# Editing an antibody Fv against an anti-sigma factor antagonist

The target is an anti-sigma factor antagonist from Micromonosporaceae: MAHFEARTSTAPGRIVVTLSGECDLATREELTTVLSAAVRGAPVVVVDVGGLRFLDSTGLHSLVTAHQIARAAGRRLYAVNASGPVAAVLDITGVGTLLRPPADDPRLAG

The starting Fv, with its heavy chain (HC) and light chain (LC) each numbered sequentially: VH: QITLKESGPTLVKPTQTLTLTCTVSGFSLTSYAVNWIRQPPGKALEWLGVILTPRLTSYNAAFMSRLTITKDNSKNQVVLTMNNMDPVDTATYYCARSKKSPYSGALDYWGQGTLVTVSS VL: DIQMTQSPSSLSASVGDRVTITCKASQDVEYQVAWYQQKPGKAPKLLIYDASNRFTGVPDRFSGSGYGTDFTFTISSLQPEDIATYFCQQGNITLSTFGQGTKLEIK

Predicted structure:
Amino acid sequence: MAHFEARTSTAPGRIVVTLSGECDLATREELTTVLSAAVRGAPVVVVDVGGLRFLDSTGLHSLVTAHQIARAAGRRLYAVNASGPVAAVLDITGVGTLLRPPADDPRLAG
Amino acid sequence: QITLKESGPTLVKPTQTLTLTCTVSGFSLTSYAVNWIRQPPGKALEWLGVILTPRLTSYNAAFMSRLTITKDNSKNQVVLTMNNMDPVDTATYYCARSKKSPYSGALDYWGQGTLVTVSS
Amino acid sequence: DIQMTQSPSSLSASVGDRVTITCKASQDVEYQVAWYQQKPGKAPKLLIYDASNRFTGVPDRFSGSGYGTDFTFTISSLQPEDIATYFCQQGNITLSTFGQGTKLEIK
Repeated sequence: MAHFEARTSTAPGRIVVTLSGECDLATREELTTVLSAAVRGAPVVVVDVGGLRFLDSTGLHSLVTAHQIARAAGRRLYAVNASGPVAAVLDITGVGTLLRPPADDPRLAG
Repeated sequence: QITLKESGPTLVKPTQTLTLTCTVSGFSLTSYAVNWIRQPPGKALEWLGVILTPRLTSYNAAFMSRLTITKDNSKNQVVLTMNNMDPVDTATYYCARSKKSPYSGALDYWGQGTLVTVSS
Repeated sequence: DIQMTQSPSSLSASVGDRVTITCKASQDVEYQVAWYQQKPGKAPKLLIYDASNRFTGVPDRFSGSGYGTDFTFTISSLQPEDIATYFCQQGNITLSTFGQGTKLEIK
């Protein structure tokens, strides 16, 4: 199994959670916990999935759950930089649309 | 009794890699997260990172390019590896326990700390 | 980064005095604040977690309060053994930030 890692960084008004490796059932509970913590730490959370090589239904559930937690608290969670198989999964499930950042959000620039 | 203890070298030369081991007792590494914190002499505490599972770590952005935290639940050990040490990295290094919770980052039990000096 | 601005940076008080230390977070952190006591040459010890809860074995003269951005730590009647540096800390398992500390001395 490829190494999965979550890393955090901050920018004005947001936390960026950078995911790498393969996200599957073995990391589901902990991924949900990390995303929930990030949502509690800033009004905007950006999940950078560009380093993920694999995202299955359990990883999708974690992203959707964290998005719902953010919305319930008046906060936002988006996913960015999806490519390859990860982008395909996000597209076919409709989750990519759910997590799309607003086109003109300056906090996502750069 | 809950204990954490840091061990490893106390003197490291610039550019070398620091490896510190946190040995825990009185709790399971599957039930709690282990954090690493450092304190330069006379200065504030700096959080370095945390490990929740062998696959799930989070790091302070300022250190993430040089920092790896791993664990071996069967040995009750958590290992900090920090590359490319510099004299400014001279500090007392602590490991400390927190719950695996999105709601809390409190560090309830700390190791005694180990001073690491980086000099020629 | 969430920043924790702790004040004062140092403080001198008499035995029996009420001592108050504050921390201000640069953004809303809800109740995710803890307070620590650190004596010279020793590791920090947790005193207060979740802004207001005393940790096990902590004397009731130590208390904390706050929610959101403004947090207060109080020693209701200062004792000689309370000489230490006190730190606030904000965070959870993804991000943790410490205040710069308050050095407390007794007159």

Every effect reported here rests on a model's assessment of a predicted interface, so structures and outcomes alike are computed rather than measured.

## Design 1: HC threonine 53 to serine; LC valine 29 to isoleucine, tyrosine 31 to glutamate

HC Thr53 in CDR-H2 rests against target Glu30, while the two CDR-L1 residues make no lasting contact. What do these edits do?

Prediction: The design is predicted to bind better and becomes the baseline. HC Ser53 hydrogen-bonds to target Glu30, which also gains a salt bridge with HC Lys100. LC Glu31 pairs with target Arg40, and LC Ile29 stays off the target. The new polar pairings probably help, though their shares cannot be separated.

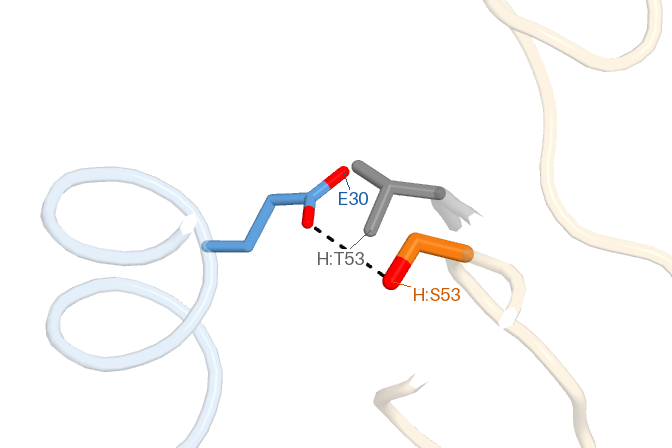
HC threonine 53 to serine beside target Glu30, with the old side chain gray, the new one orange and the target blue. Dashes in these pictures mark polar contacts in a single prediction; the text counts only contacts that most of the models share.

## Design 2: LC asparagine 92 to tyrosine

LC Asn92 in CDR-L3 lies against target Ala37 and hydrogen-bonds to its backbone. How does tyrosine compare?

Prediction: It is predicted to bind far worse. The model finds no reliable placement for the antibody. A long aromatic side chain probably cannot reproduce the short amide's bond.

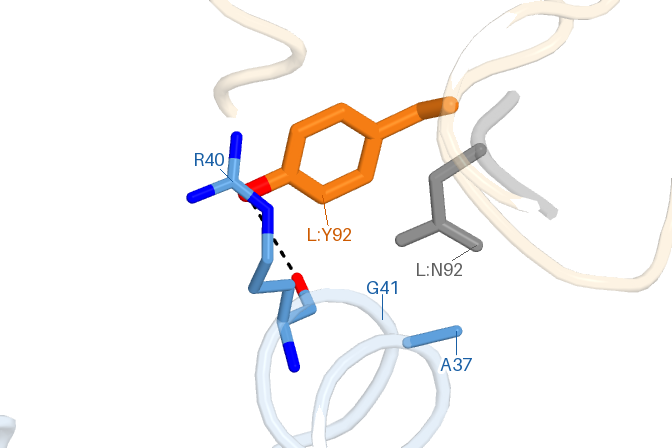
LC asparagine 92 to tyrosine, with target Ala37, Arg40 and Gly41.

## Design 3: HC serine 53 to isoleucine; LC asparagine 92 to threonine, leucine 95 to phenylalanine

HC Ser53 bonds to target Glu30, LC Asn92 bonds to target Ala37, and LC Leu95 in CDR-L3 touches target Thr10 and Ile15. What follows from replacing all three?

Prediction: This combination is predicted to bind far worse, with no dependable structure to inspect. Two hydrogen bonds are at risk, but no single edit can be blamed.

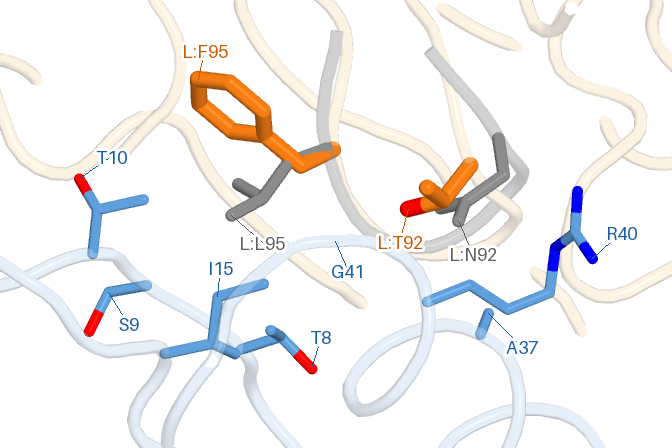
LC asparagine 92 to threonine and leucine 95 to phenylalanine, overlaid on the baseline pose near target Thr10, Ile15 and Ala37.

## Design 4: HC serine 53 to arginine

HC Ser53 offers a hydroxyl to the acidic target Glu30. What happens with a long, positively charged side chain there?

Prediction: Arginine is predicted to bind far worse, and the docking becomes uncertain. Although the charges are complementary, arginine may be too large for the site.

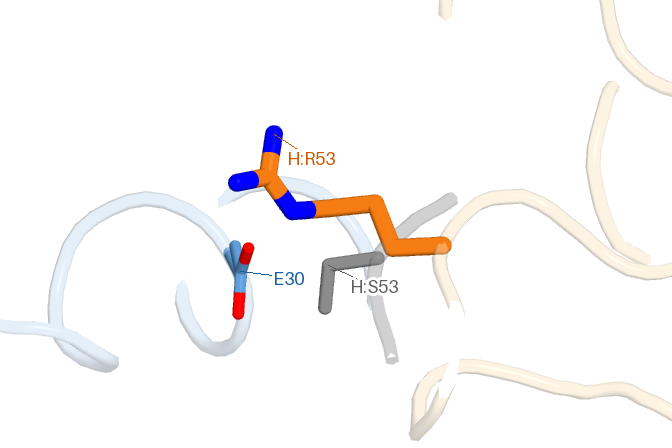
HC serine 53 to arginine beside target Glu30.

## Design 5: HC arginine 55 to tryptophan, serine 58 to histidine, tyrosine 59 to aspartate

In CDR-H2, Arg55 touches target Met1, Phe4 and Thr27, Ser58 touches target Thr8, and Tyr59 touches target Arg7. The backbones of HC Arg55 and Tyr59 also bond to those of target Ala6 and Thr8. How does this stretch respond?

Prediction: The design is predicted to bind far worse and yields no convincing complex. Backbone pairing needs the surrounding side chains to fit, and these edits together may spoil that fit.

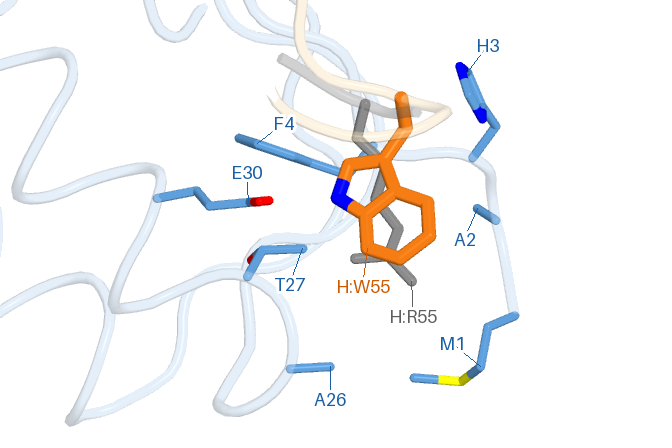
HC arginine 55 to tryptophan, with target Met1, Phe4, Thr27 and Glu30.

## Design 6: HC proline 54 to lysine; LC threonine 94 to leucine

HC Pro54 in CDR-H2 has no regular partner, while LC Thr94 in CDR-L3 meets target Thr8, Ala37 and Ala38. Do the edits help or hurt?

Prediction: The pair is predicted to bind better, and both edits carry forward. LC Leu94 sits against target Val34, Ala37 and Ala38, a nonpolar helix surface that plausibly suits leucine. HC Lys54 makes no lasting contact, though removing proline could alter the loop. The gain comes despite losing the HC Lys100 salt bridge, the LC Gln27 bond to target Gly41 and the LC Ile93 contact with target Thr33.

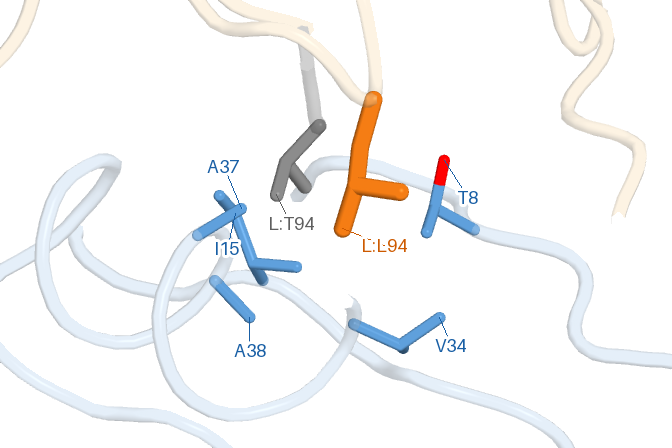
LC threonine 94 to leucine, with target Thr8, Val34, Ala37 and Ala38.

## Design 7: LC glutamate 30 to aspartate, leucine 95 to phenylalanine

LC Glu30 in CDR-L1 forms a salt bridge with target Arg40, and LC Leu95 touches target Ile15. What comes of a shorter acid and a larger hydrophobe?

Prediction: Together they are predicted to bind far worse. No trustworthy pose emerges, so reduced reach and crowding are only possible explanations.

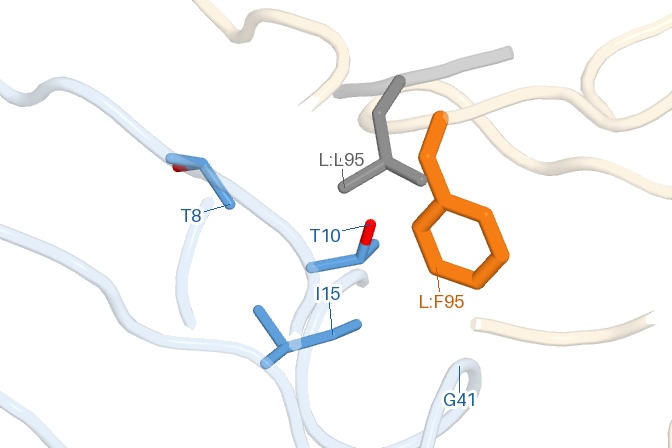
LC leucine 95 to phenylalanine, with target Thr8, Thr10, Ile15 and Gly41.

## Design 8: HC serine 58 to phenylalanine, tyrosine 103 to phenylalanine

HC Ser58 hydrogen-bonds to target Thr8, and Tyr103 in CDR-H3 leans on target Ser36 and Arg40. How do two phenylalanines fare?

Prediction: The design is predicted to bind far worse, and its placement is unresolved. A ring at HC 58 may crowd the target strand, although the hydroxyl lost at HC 103 could also matter.

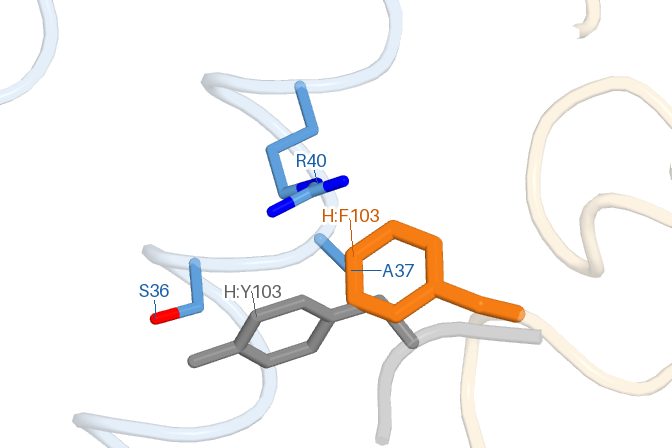
HC tyrosine 103 to phenylalanine, with target Ser36, Ala37 and Arg40.

## Design 9: HC serine 53 to threonine; LC isoleucine 29 to valine, leucine 94 to threonine

HC Ser53 bonds to target Glu30, LC Ile29 has no steady partner, and LC Leu94 covers target Val34, Ala37 and Ala38. What if all three return to their starting residues?

Prediction: The reversal is predicted to bind far worse, with no reliable complex. This fits a role for the serine's bond or the leucine's packing without isolating either.

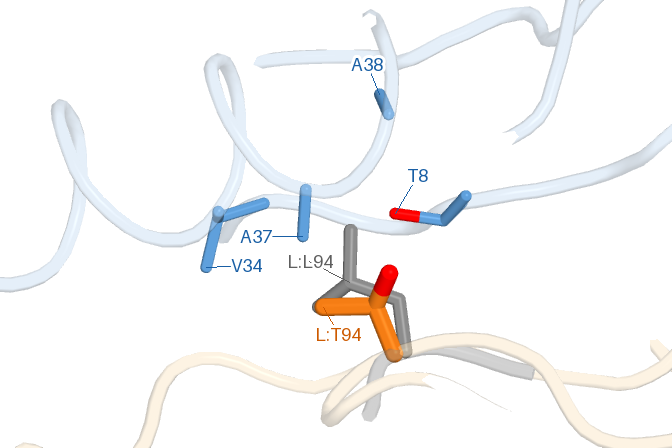
LC leucine 94 to threonine, with target Thr8, Val34, Ala37 and Ala38.

## Design 10: LC glutamine 32 to valine, isoleucine 93 to leucine, leucine 94 to glycine

Gln32 in CDR-L1 touches target Arg40 and bonds to its backbone. LC Ile93 meets target Ala37, beside LC Leu94 on the nonpolar patch. What is the net effect?

Prediction: This design is predicted to bind worse. LC Leu93 reaches target Ala37, Ala38 and Gly41, and HC Pro102 picks up target Thr33, but LC Val32 and Gly94 lose touch. The LC Glu31 salt bridge and LC Asn92 hydrogen bond also disappear. These losses apparently outweigh the added packing.

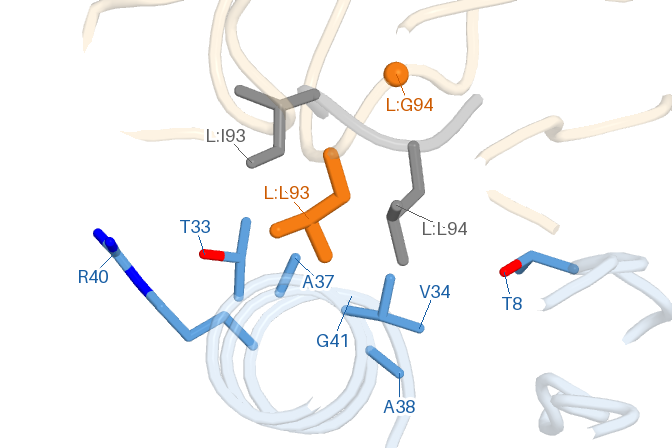
LC isoleucine 93 to leucine and leucine 94 to glycine, with target Val34, Ala37, Ala38 and Gly41.

## Design 11: HC lysine 100 to threonine

In the baseline, Lys100 in CDR-H3 only grazes target Thr33. Does a shorter, neutral residue make a difference?

Prediction: Threonine is predicted to bind better and joins the baseline. It makes no lasting contact itself, but the backbones of HC Tyr59 and framework Ala61 now bond to that of target Thr10, and HC Ala61 touches target Ala11. The effect seems indirect, perhaps a shift in seating that extends the pairing along the target strand.

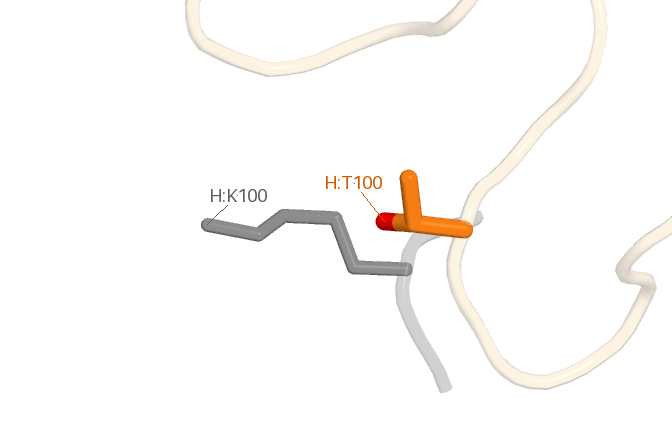
HC lysine 100 to threonine, with no target residue near enough to draw.

## Design 12: LC glutamate 30 to aspartate, leucine 95 to phenylalanine

LC Glu30 now only brushes target Arg40, and LC Leu95 contacts target Thr10, Ile15 and Gly41. How does this pair fare alongside HC Thr100?

Prediction: Again it is predicted to bind far worse. LC Asp30 forms a salt bridge with target Arg75, and LC Phe95 keeps leucine's partners. However, the HC backbone bonds to target Thr10 and the contact with target Ala11 vanish, which probably costs more than the salt bridge returns.

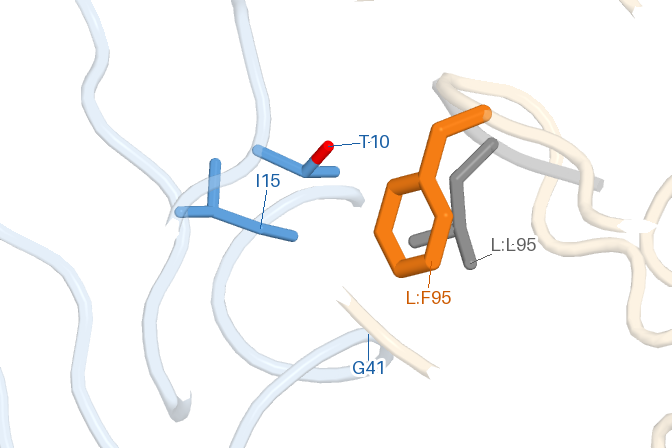
LC leucine 95 to phenylalanine, with target Thr10, Ile15 and Gly41.

## Design 13: HC serine 58 to tyrosine

HC Ser58 sits against target Thr8. What happens when its hydroxyl is carried on an aromatic ring?

Prediction: Tyrosine is predicted to bind far worse, leaving the model unable to settle on a pose. This single edit suggests there is little room beside the strand, consistent with the designs carrying histidine or phenylalanine here.

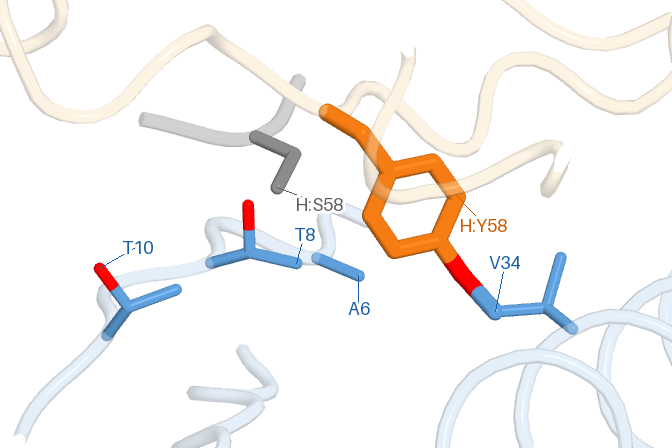
HC serine 58 to tyrosine, with target Ala6, Thr8, Thr10 and Val34.

## Design 14: LC alanine 51 to serine, leucine 95 to phenylalanine

Ala51 in CDR-L2 has no stable contact, while LC Leu95 meets target Thr10, Ile15 and Gly41. What do these edits do with LC Glu30 left in place?

Prediction: The result is predicted to bind worse. LC Ser51 stays off the target, and LC Phe95 keeps only target Ile15 and Gly41. The HC again loses its hold on target Thr10 and Ala11, suggesting that the ring disturbs the pairing in this setting.

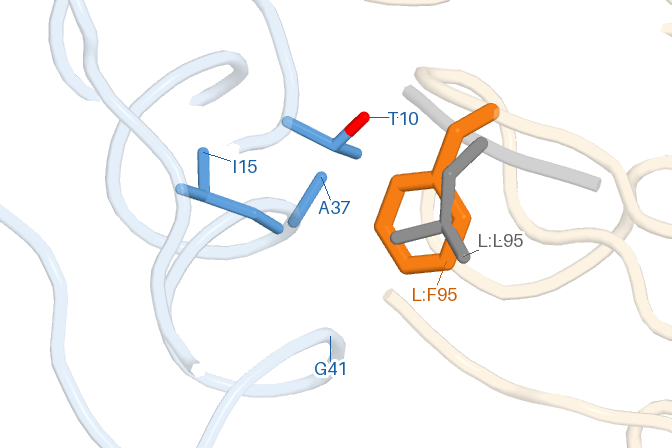
LC leucine 95 to phenylalanine, with target Thr10, Ile15, Ala37 and Gly41.

## Design 15: LC glutamate 30 to aspartate, asparagine 53 to lysine, leucine 95 to phenylalanine

LC Glu30 skims target Arg40, LC Leu95 touches target Thr10, Ile15 and Gly41, and Asn53 in CDR-L2 has no regular partner. What does adding lysine to the edits of design 12 do?

Prediction: The trio is predicted to bind far worse than the baseline. LC Asp30 forms a salt bridge with target Arg40, LC Phe95 touches target Thr10 and Ile15, and LC Lys53 finds no partner. The likely cost is once more the lost HC contacts with target Thr10 and Ala11.

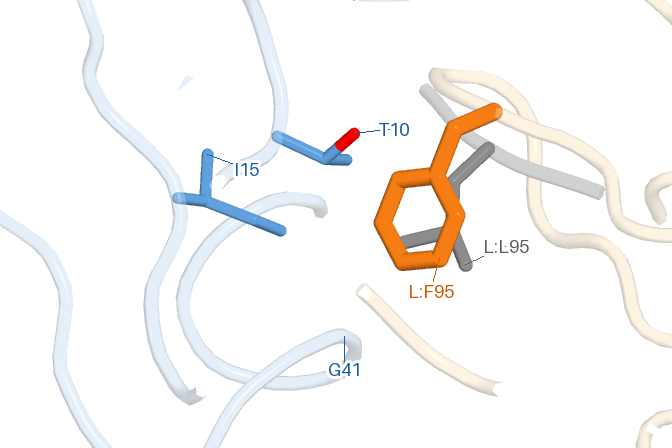
LC leucine 95 to phenylalanine near target Thr10, Ile15 and Gly41.

## Design 16: LC glutamate 30 to aspartate, glutamine 32 to proline, leucine 95 to phenylalanine

LC Gln32 bonds to the backbone of target Arg40, a residue LC Glu30 only brushes. LC Leu95 meets target Thr10, Ile15 and Gly41. What if proline is the added edit?

Prediction: This design is predicted to bind better, and all three edits enter the baseline. LC Asp30 makes a backbone hydrogen bond with target Arg40, and LC Phe95 touches target Thr10 and Gly41. LC Glu31 gains packing against target Arg40, as does HC Met64 against target Thr8, while HC Leu56 leaves target Ala6. The HC bonds to target Thr10 survive.

Only LC Pro32 distinguishes this from design 12, so it makes the difference in this combination. Having no steady contact itself, it may reshape CDR-L1 so that the other edits fit.

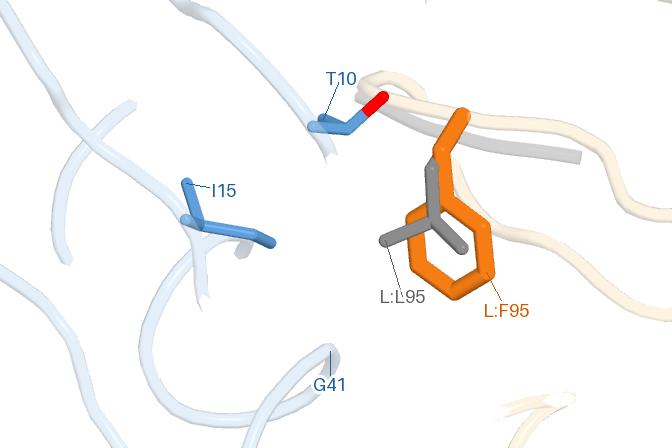
LC leucine 95 to phenylalanine beside target Thr10, Ile15 and Gly41.

## Design 17: HC serine 53 to tyrosine, serine 58 to glycine; LC aspartate 30 to glutamate

HC Ser53 now scarcely reaches target Glu30, HC Ser58 rests on target Thr8, and LC Asp30 bonds to target Arg40. How do these changes in size play out?

Prediction: The design is predicted to bind far worse despite several new contacts. HC Tyr53 bonds to target Glu29 and touches target Glu30 and Thr33, while LC Glu30 forms a salt bridge with target Arg40. But HC Gly58 hardly meets target Thr8, and the HC contacts with target Thr10 and Ala11 are lost. Strand pairing again appears to matter more.

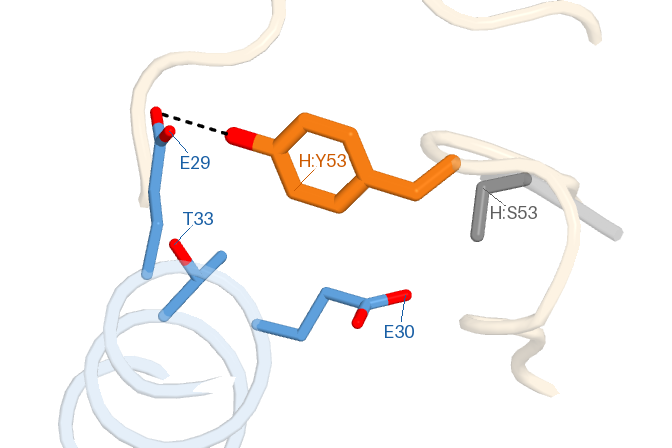
HC serine 53 to tyrosine, with target Glu29, Glu30 and Thr33.

## Design 18: HC serine 53 to threonine; LC aspartate 30 to glutamate

HC Ser53 lightly touches target Glu30, and LC Asp30 has its backbone bond with target Arg40. What does one extra carbon on each do?

Prediction: These conservative edits are predicted to bind far worse and give no credible pose. Both residues occur in the starting design, so context probably matters, but the contacts do not explain so large a drop.

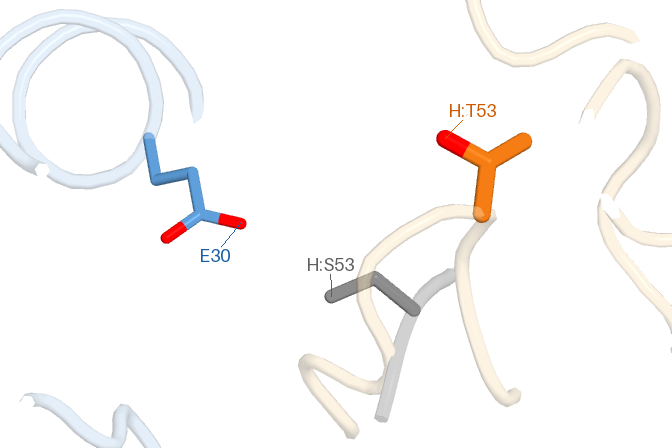
HC serine 53 to threonine, overlaid on the baseline pose beside target Glu30.

## What this target wants from a binder

Design 16 is the best overall and is predicted to bind far better than the start. It carries HC Ser53, Lys54 and Thr100, with LC Ile29, Asp30, Glu31, Pro32, Leu94 and Phe95.

Its sequence: VH: QITLKESGPTLVKPTQTLTLTCTVSGFSLTSYAVNWIRQPPGKALEWLGVILSKRLTSYNAAFMSRLTITKDNSKNQVVLTMNNMDPVDTATYYCARSKTSPYSGALDYWGQGTLVTVSS VL: DIQMTQSPSSLSASVGDRVTITCKASQDIDEPVAWYQQKPGKAPKLLIYDASNRFTGVPDRFSGSGYGTDFTFTISSLQPEDIATYFCQQGNILFSTFGQGTKLEIK

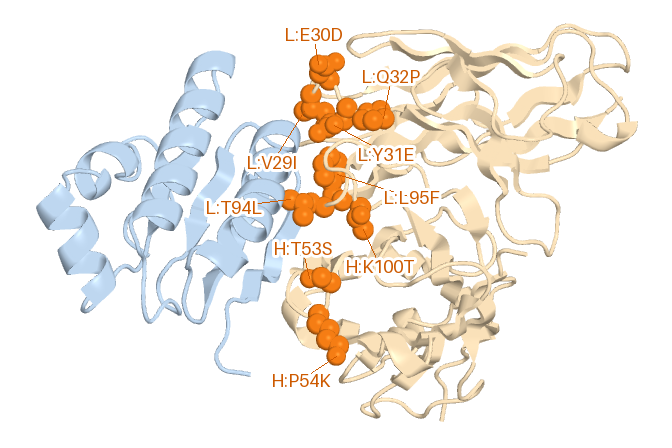
The final complex, with the target pale blue, the binder pale orange and side chains that differ from the start as orange spheres.

The predictions favor backbone pairing of HC Arg55, Thr57, Tyr59 and Ala61 with the target strand at Ala6, Thr8 and Thr10. Around it, HC Arg55 supplies a positive charge for target Glu30, HC Leu56 covers target Val34, and HC Met64 lies along the strand. Small serines are favored at HC 53 and 58, and threonine is preferred to lysine at HC 100.

On the target helix, the predictions favor a short amide at LC 92 for the backbone of target Ala37, aliphatic residues at LC 93 and 94 against target Ala37 and Ala38, and an acid at LC 31 facing target Arg40. Most of these preferences come from grouped edits. LC Asp30 and Phe95 are favored only in the company of LC Pro32.

They disfavor bulk at HC 53, HC 58 and LC 92, and any edit that gains a side-chain contact at the expense of the backbone bonds to target Thr10.